Designing a nanobody against a Tat pathway signal sequence domain protein

The target is a Tat pathway signal sequence domain protein from Roseovarius nanhaiticus.

Target sequence: MKSRYSFLFFAGALTLLSSLPAWAEEEVRAHLLIELNAAESQQDGCKLSFLALNGHPVGIAQAVFETVIFDAAGQVDRLTLLDFSDLPAARPRVRQFMIADMQCGDIGRILFNGVSTCQSPRLGDDACEAGLVLESKTDIEVTG

Starting nanobody, numbered sequentially along its chain: EVQLVESGGGLVQAGGSLRLSCVASGIDISDSILAWYRQPPGNERDWVATIYRKVLIYADSVKGRFTVSRDNAKNTLYLQMNSLEPEDTATYYCWDYQNDIWGQGTLVTVSS

Predicted complex (target, then binder):
């Protein structure tokens, strides 16, 4: 009755379930990276610093995104346009935006809701959407 | 003092492979924005690939043939080049964006 054949098999299965998923260590390929690199509360708002890396073969002359700011309770606080300006090929850029009348801790998530303007005369129509990767180094989630 | 030193260049036949190394000192490459560039003879320096944390960005001309990786314990950036073509002949440089530092380059010659 205290034989090996029931308990030993279940222990082996549980060990396999504790393995880390392979995708958790998988590298992410992008044509355009936008990362919320820092968020700093100031007296009258939250200053957001974004890092942008354009991996297209030529520059984007202007990239403007419609974004939605969600508060910490998950409610829409506001819609705003984030103008990343020109994004040269292969060269990183930092763009900063002030979200007025809101501390950074009050922001739960920033949704990149769509492309408002993408001026890329030597690229395809979808240059600001193709291979877009959104990241955050902060507690504020960034999604698209 | 930040320094980048490339190595691993040489002569290779078309269709061959090479792995380039870029050893960094004075920076921690694990959170650096690092890139490979190449300069074909008599031409401007061309961007090849960028690595930043888990994100990889490749120029279209090398996508699927070249792979960037790094070994944080050795503070070394790698460029694995497969299916080499004569058009890949160039001096290859690594570049650190944050410090605007280039290595001295390593020459790759792909013969037909």
């Amino acid at each position: 009755m205290k034989s090996r054949y029931s308990f030993l098999f279940f222990a082996g299965a549980l060990t396999l379930l504790s393995s880390l998923p392979a995708w958790a260590e998988e590298e992410v390929r992008a044509h355009l990276l936008i990362e919320l690199n820092a968020a700093e509360s100031q007296q009258d708002g939250c200053k957001l610093s974004f890092l942008a890396l354009n991996g297209h073969p030529v520059g984007i002359a202007q990239a403007v995104f419609e974004t939605v700011i969600f508060d910490a309770a998950g409610q829409v606080d506001r819609l705003t346009l984030l103008d990343f300006s020109d994004l040269p090929a292969a060269r990183p850029r930092v763009r900063q935006f002030m979200i007025a009348d809101m501390q950074c801790g009050d922001i739960g998530r920033i949704l990149f809701n769509g492309v408002s303007t993408c001026q890329s005369p030597r690229l395809g129509d979808d240059a600001c959407e193709a291979g877009l990767v959104l990241e955050s180094k902060t507690d504020i989630e960034v999604t698209g | 003092e930040v320094q980048l030193v490339e190595s691993g260049g040489g002569l290779v036949q078309a269709g061959g492979s090479l792995r380039l190394s870029c050893v960094a000192s004075g920076i921690d490459i694990s959170d650096s924005i690092l890139a490979w560039y190449r300069q074909p003879p008599g031409n401007e320096r061309d961007w090849v690939a960028t690595i930043y944390r888990k994100v990889l960005i490749y120029a279209d001309s090398v996508k699927g043939r070249f792979t960037v990786s790094r070994d944080n314990a050795k503070n070394t950036l790698y460029l694995q080049m497969n299916s080499l073509e004569p058009e890949d002949t160039a001096t290859y440089y690594c570049w650190d964006y944050q410090n605007d530092i280039w290595g001295q380059g390593t020459l790759v010659t792909v013969s037909s």

However plausible they seem, the structures and binding effects described here are computed predictions, not measurements.

Does L56F strengthen the nanobody's binding to the target? L56, in CDR2, rests against target E27 and forms backbone hydrogen bonds with target V28 and A30.

Result: No, predicted binding gets weaker, and the starting design remains the incumbent. F56 keeps the E27 and V28 contacts, but its bond to A30 is gone, and binder I57 also loses touch with A30. The bulky ring probably disturbs the pairing of the two backbones.

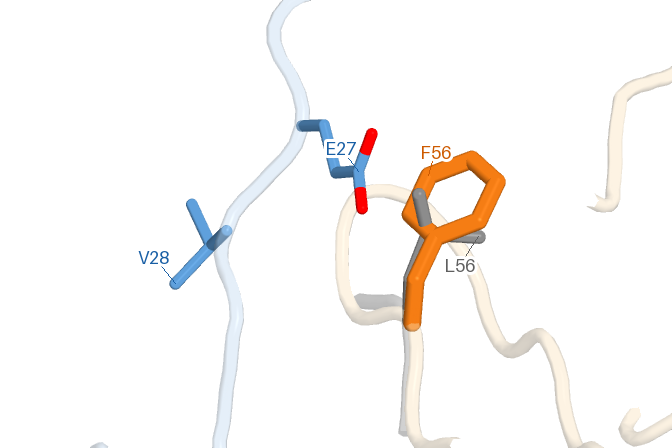
L56F beside target E27 and V28, with the old side chain gray, the new one orange and target residues blue. In every panel, a dashed line is a polar contact in that particular model; the text follows the consensus of the predictions, so the two can differ.

What do K54R and Q98W together do to binding? K54, in CDR2, touches target V28, pairs with its backbone and forms a salt bridge with target E135. Q98, in CDR3, has no lasting target contact.

Result: They strengthen predicted binding, and this candidate becomes the incumbent. R54 keeps lysine's contacts and adds a hydrogen bond to the backbone of target E26, while W98 finds no steady partner. Arginine's extra hydrogen bond donors may help, but neither mutation is tested alone, so the credit belongs to the pair.

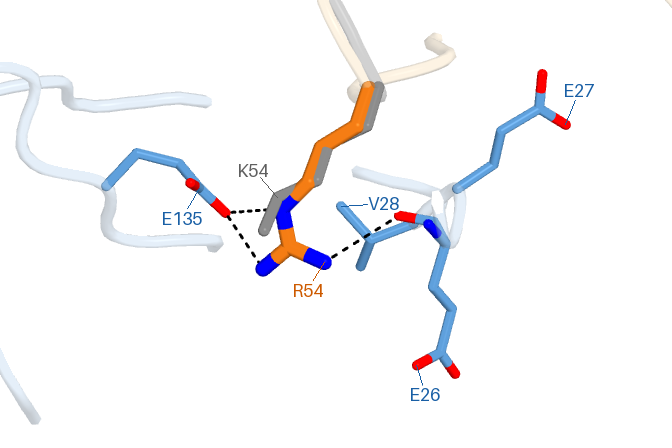
K54R with target E26, E27, V28 and E135.

Would the nanobody bind better or worse after Y97R? This CDR3 tyrosine lies against target P92.

Result: Much worse, by prediction. R97 still reaches P92, but brings a positive charge close to target R91 and R93. Repulsion is the likely cost.

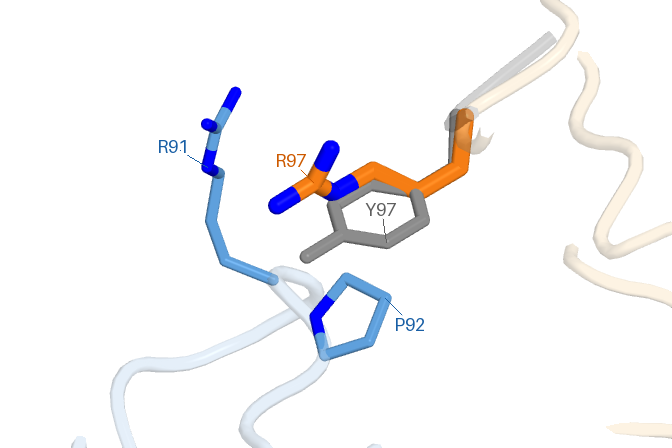
Y97R with target R91 and P92.

What's the likely effect of I33G with R54Y? I33, in CDR1, touches target L51 and P92, while binder R54 engages target E26, V28 and E135.

Result: Likely a large loss in binding. The model cannot place this candidate reliably, so its contacts are unknown. Removing a hydrophobic side chain and a positive charge together may take away too much support.

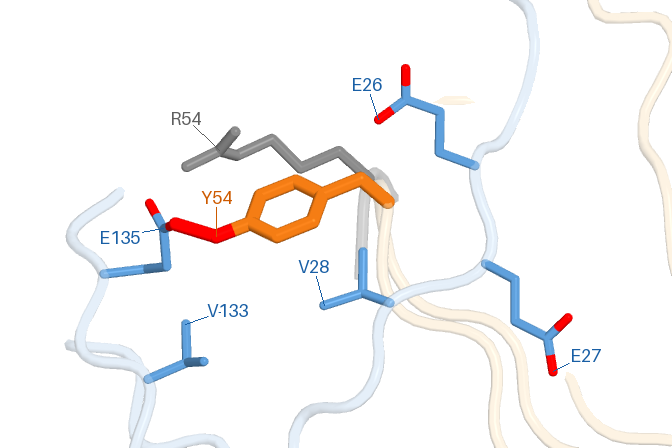
R54Y with target E26, E27, V28, V133 and E135.

Does I57Y combined with Y97R strengthen binding? I57, in CDR2, sits against target A30, L53 and G55, and binder Y97 against target P92.

Result: No, predicted binding gets far weaker, and no dependable bound arrangement emerges. Y97R is already very costly alone, so we learn little about tyrosine at position 57.

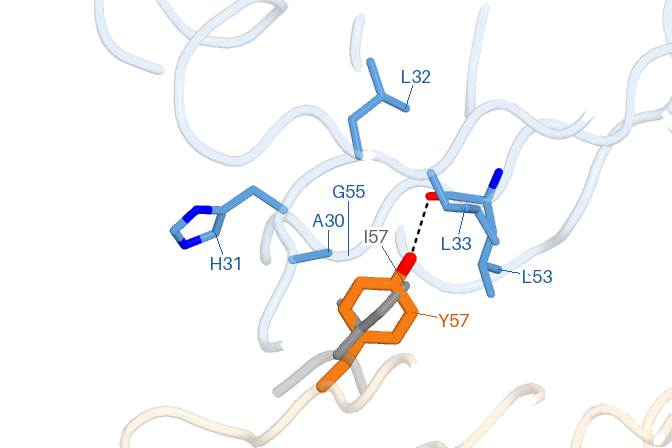
I57Y near target A30, L33, L53 and G55.

What does I57G do to binding? It removes the side chain that meets target A30, L53 and G55.

Result: It greatly weakens computed binding. G57 only grazes G55, and the nanobody shifts. Binder T50, V55 and D60 pick up contacts, but binder R54 loses its hydrogen bonds to target E26 and V28, and framework W47 leaves target G55. A hydrophobic side chain at 57 seems to hold CDR2 in position.

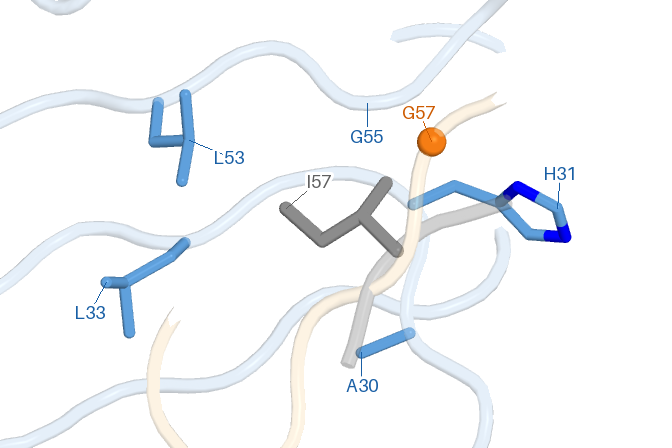
I57G with target A30, H31, L33, L53 and G55.

Would binding be better or worse after I33L? The CDR1 isoleucine contacts target L51 and P92.

Result: Neither, it is expected to be similar, and the incumbent keeps I33. L33 in the binder retains P92 and trades L51 for target L53, which binder Y52 no longer touches. One hydrophobic arrangement apparently serves about as well as the other.

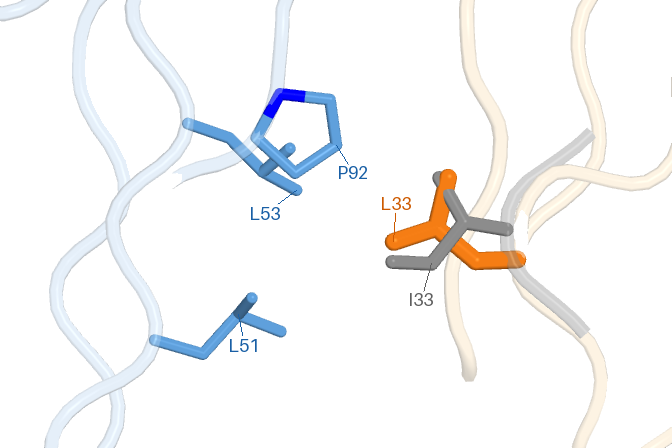
I33L with target L51, L53 and P92.

What's the likely effect of Y58R? This CDR2 tyrosine leans on target R29.

Result: A large predicted loss. R58 leaves R29 for a salt bridge with target E27, and binder R70 gains one with target E25. Meanwhile, hydrogen bonds from binder R54 to target E26 and from binder L56 to target A30 disappear. The new charge pairs seem a poor exchange for the ring's packing and those bonds to the target's backbone.

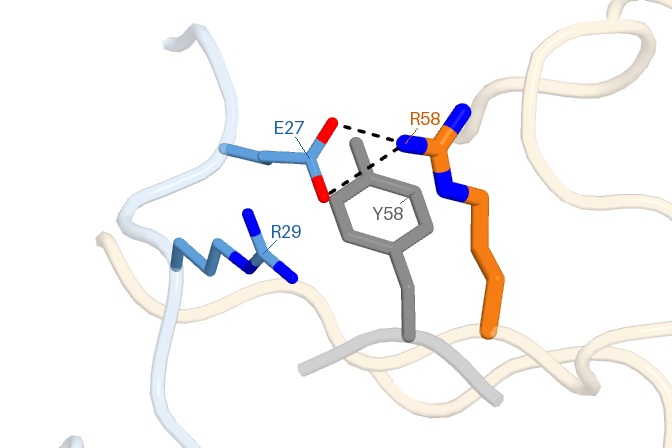
Y58R with target E27 and R29.

Does R54Y alone strengthen binding? The arginine bonds to the target's backbone at E26 and V28 and pairs with the charge of target E135.

Result: No, modelled binding gets weaker. Y54 keeps the V28 bond, loses the E26 bond, and offers E135 packing and a hydrogen bond in place of a salt bridge. This acidic patch appears to prefer a positive charge. The loss is smaller than with I33G included, suggesting that glycine does harm of its own.

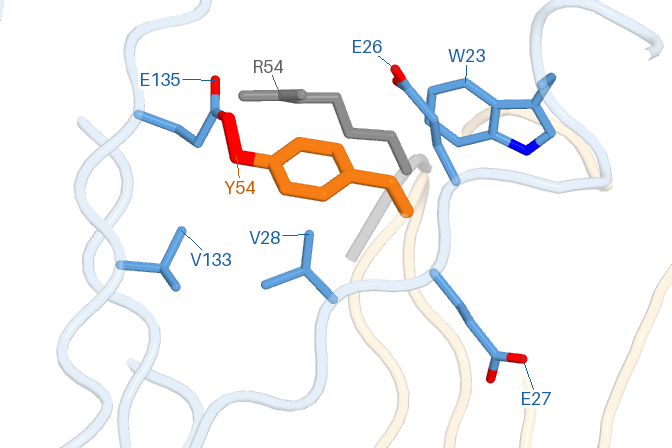
R54Y near target W23, E26, V28 and E135.

What does R53K do to binding? R53, in CDR2, forms a salt bridge with target E35 and lies against target K137 despite their like charges.

Result: It sharply weakens predicted binding. K53 keeps the salt bridge and stays near K137's charge but no longer packs against it, and binder I57 loses target A30. Charge alone seems insufficient here, and arginine's broad, flat tip may supply the fit.

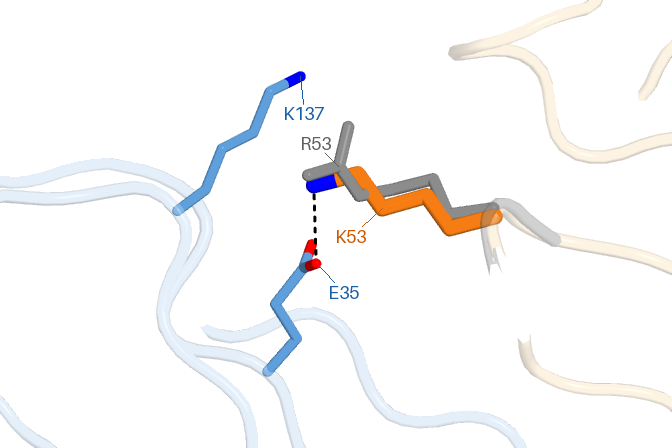
R53K with target E35 and K137.

Would the nanobody bind better or worse after Y52N? This CDR2 tyrosine covers target L33, E35, L51 and L53, and hydrogen bonds to E35.

Result: Better, by prediction, so Y52N joins the incumbent. N52 keeps only the L33 contact and the E35 bond. Binder I33 loses target P92 and binder I57 loses target G55, but binder R53 gains a salt bridge with target E135. Perhaps the smaller residue lets its neighbour settle between the glutamates, outweighing the lost packing.

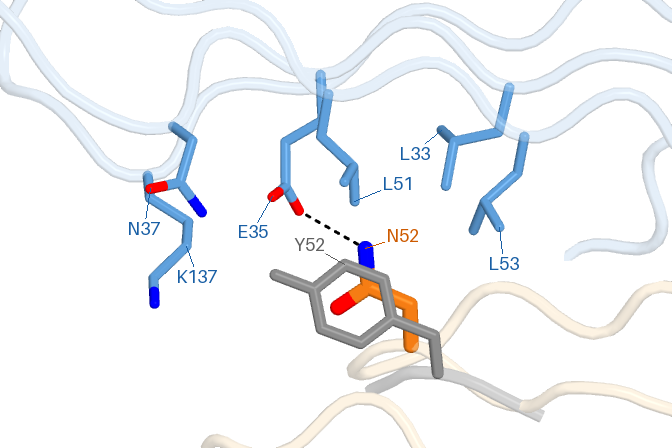
Y52N near target L33, E35, L51 and L53.

What's the likely effect of L56I? The leucine still touches target E27 and pairs with the target's backbone at V28 and A30.

Result: Likely a loss, according to the model. I56 preserves all of these, and binder I57 even regains target G55, so the contacts do not explain the decline.

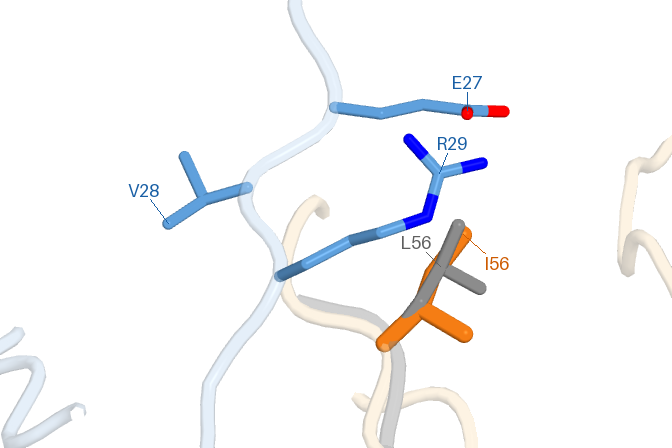
L56I with target E27, V28 and R29.

Does I57L strengthen binding? In the incumbent, this isoleucine rests on target A30 and L53.

Result: Yes, it strengthens predicted binding, and the mutation is carried forward. L57 touches the same residues, so the contacts give no clear reason. Leucine's different branching may simply fit this hydrophobic spot more comfortably.

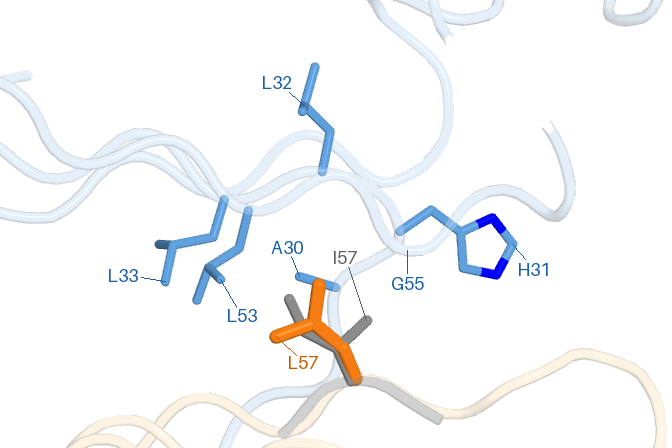
I57L near target A30, L33, L53 and G55.

What does R53D do to binding? The arginine now bridges target E35 and E135 and lies along target K137.

Result: It severely weakens predicted binding, leaving no trustworthy model of the complex. Aspartate is short and negative, so it probably forfeits the salt bridges and repels the glutamates.

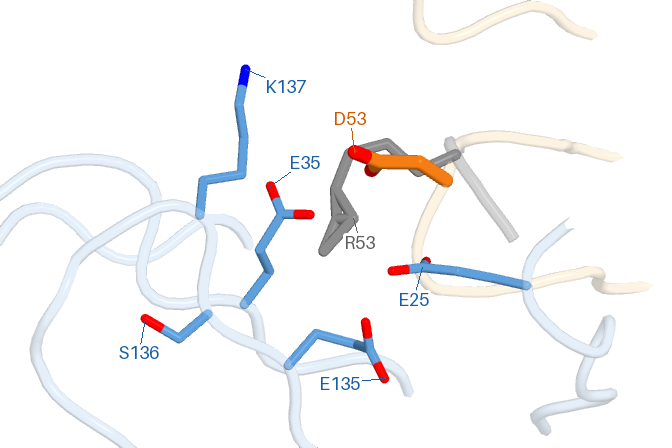
R53D laid onto the earlier design's pose, with target E25, E35, E135, S136 and K137.

Would binding be better or worse after L57F with Y58W? Binder L57 meets target A30 and L53, and binder Y58 meets target R29.

Result: Far worse, the model predicts, and the incumbent stands. F57 adds contacts with target L33 and G55, and W58 stays on R29. In the framework, however, W47 loses target G55, and K63 gives up a hydrogen bond to target H31 and lies against the like-charged R29. The larger rings may crowd the interface, though we cannot separate their effects.

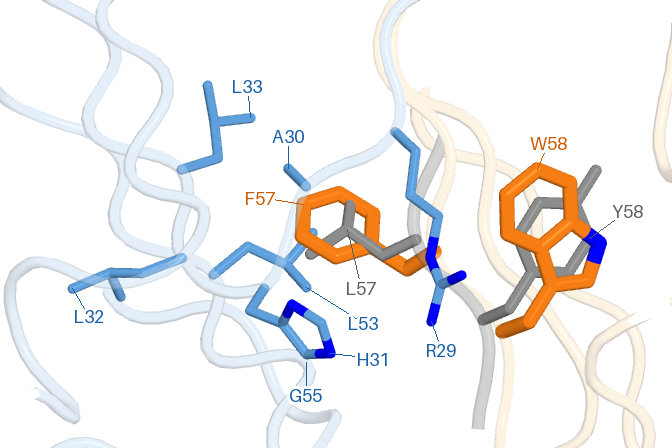
L57F and Y58W near target R29, A30, H31, L33, L53 and G55.

The best design carries Y52N, K54R, I57L and Q98W. It is predicted to bind far better than the start, with a confidently modelled interface.

Final sequence: EVQLVESGGGLVQAGGSLRLSCVASGIDISDSILAWYRQPPGNERDWVATINRRVLLYADSVKGRFTVSRDNAKNTLYLQMNSLEPEDTATYYCWDYWNDIWGQGTLVTVSS

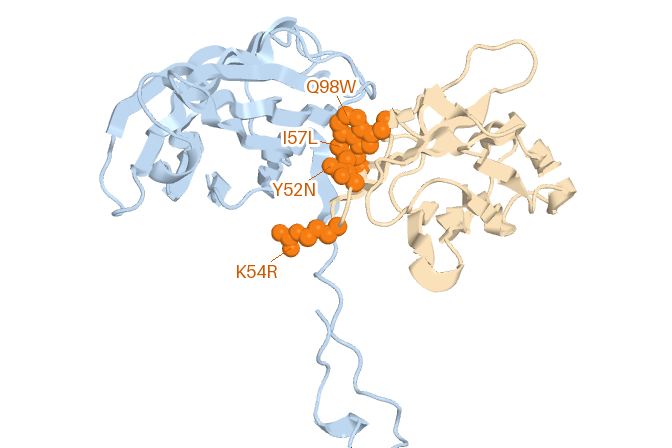
The whole final complex, with the target pale blue, the binder pale orange and the mutated side chains as orange spheres.

So what does this target want from a binder? The predictions favor an interface carried by CDR2, with binder positions 54 and 56 pairing backbone to backbone with target V28 and A30. They favor arginine at 53 for target E35 and E135, a positive side chain at 54, and the small, polar asparagine over tyrosine at 52. Leucine does best among the residues tried at 56 and 57. Binder tyrosines at 58 and 97 suit target R29 and P92, while binder position 33 accepts isoleucine or leucine.

The predictions argue against replacing binder R53, even with lysine, stripping the side chain from 57, enlarging 57 and 58 together, or putting arginine at 58 or 97. They give no reward to extra contacts that come at the expense of CDR2's backbone pairing.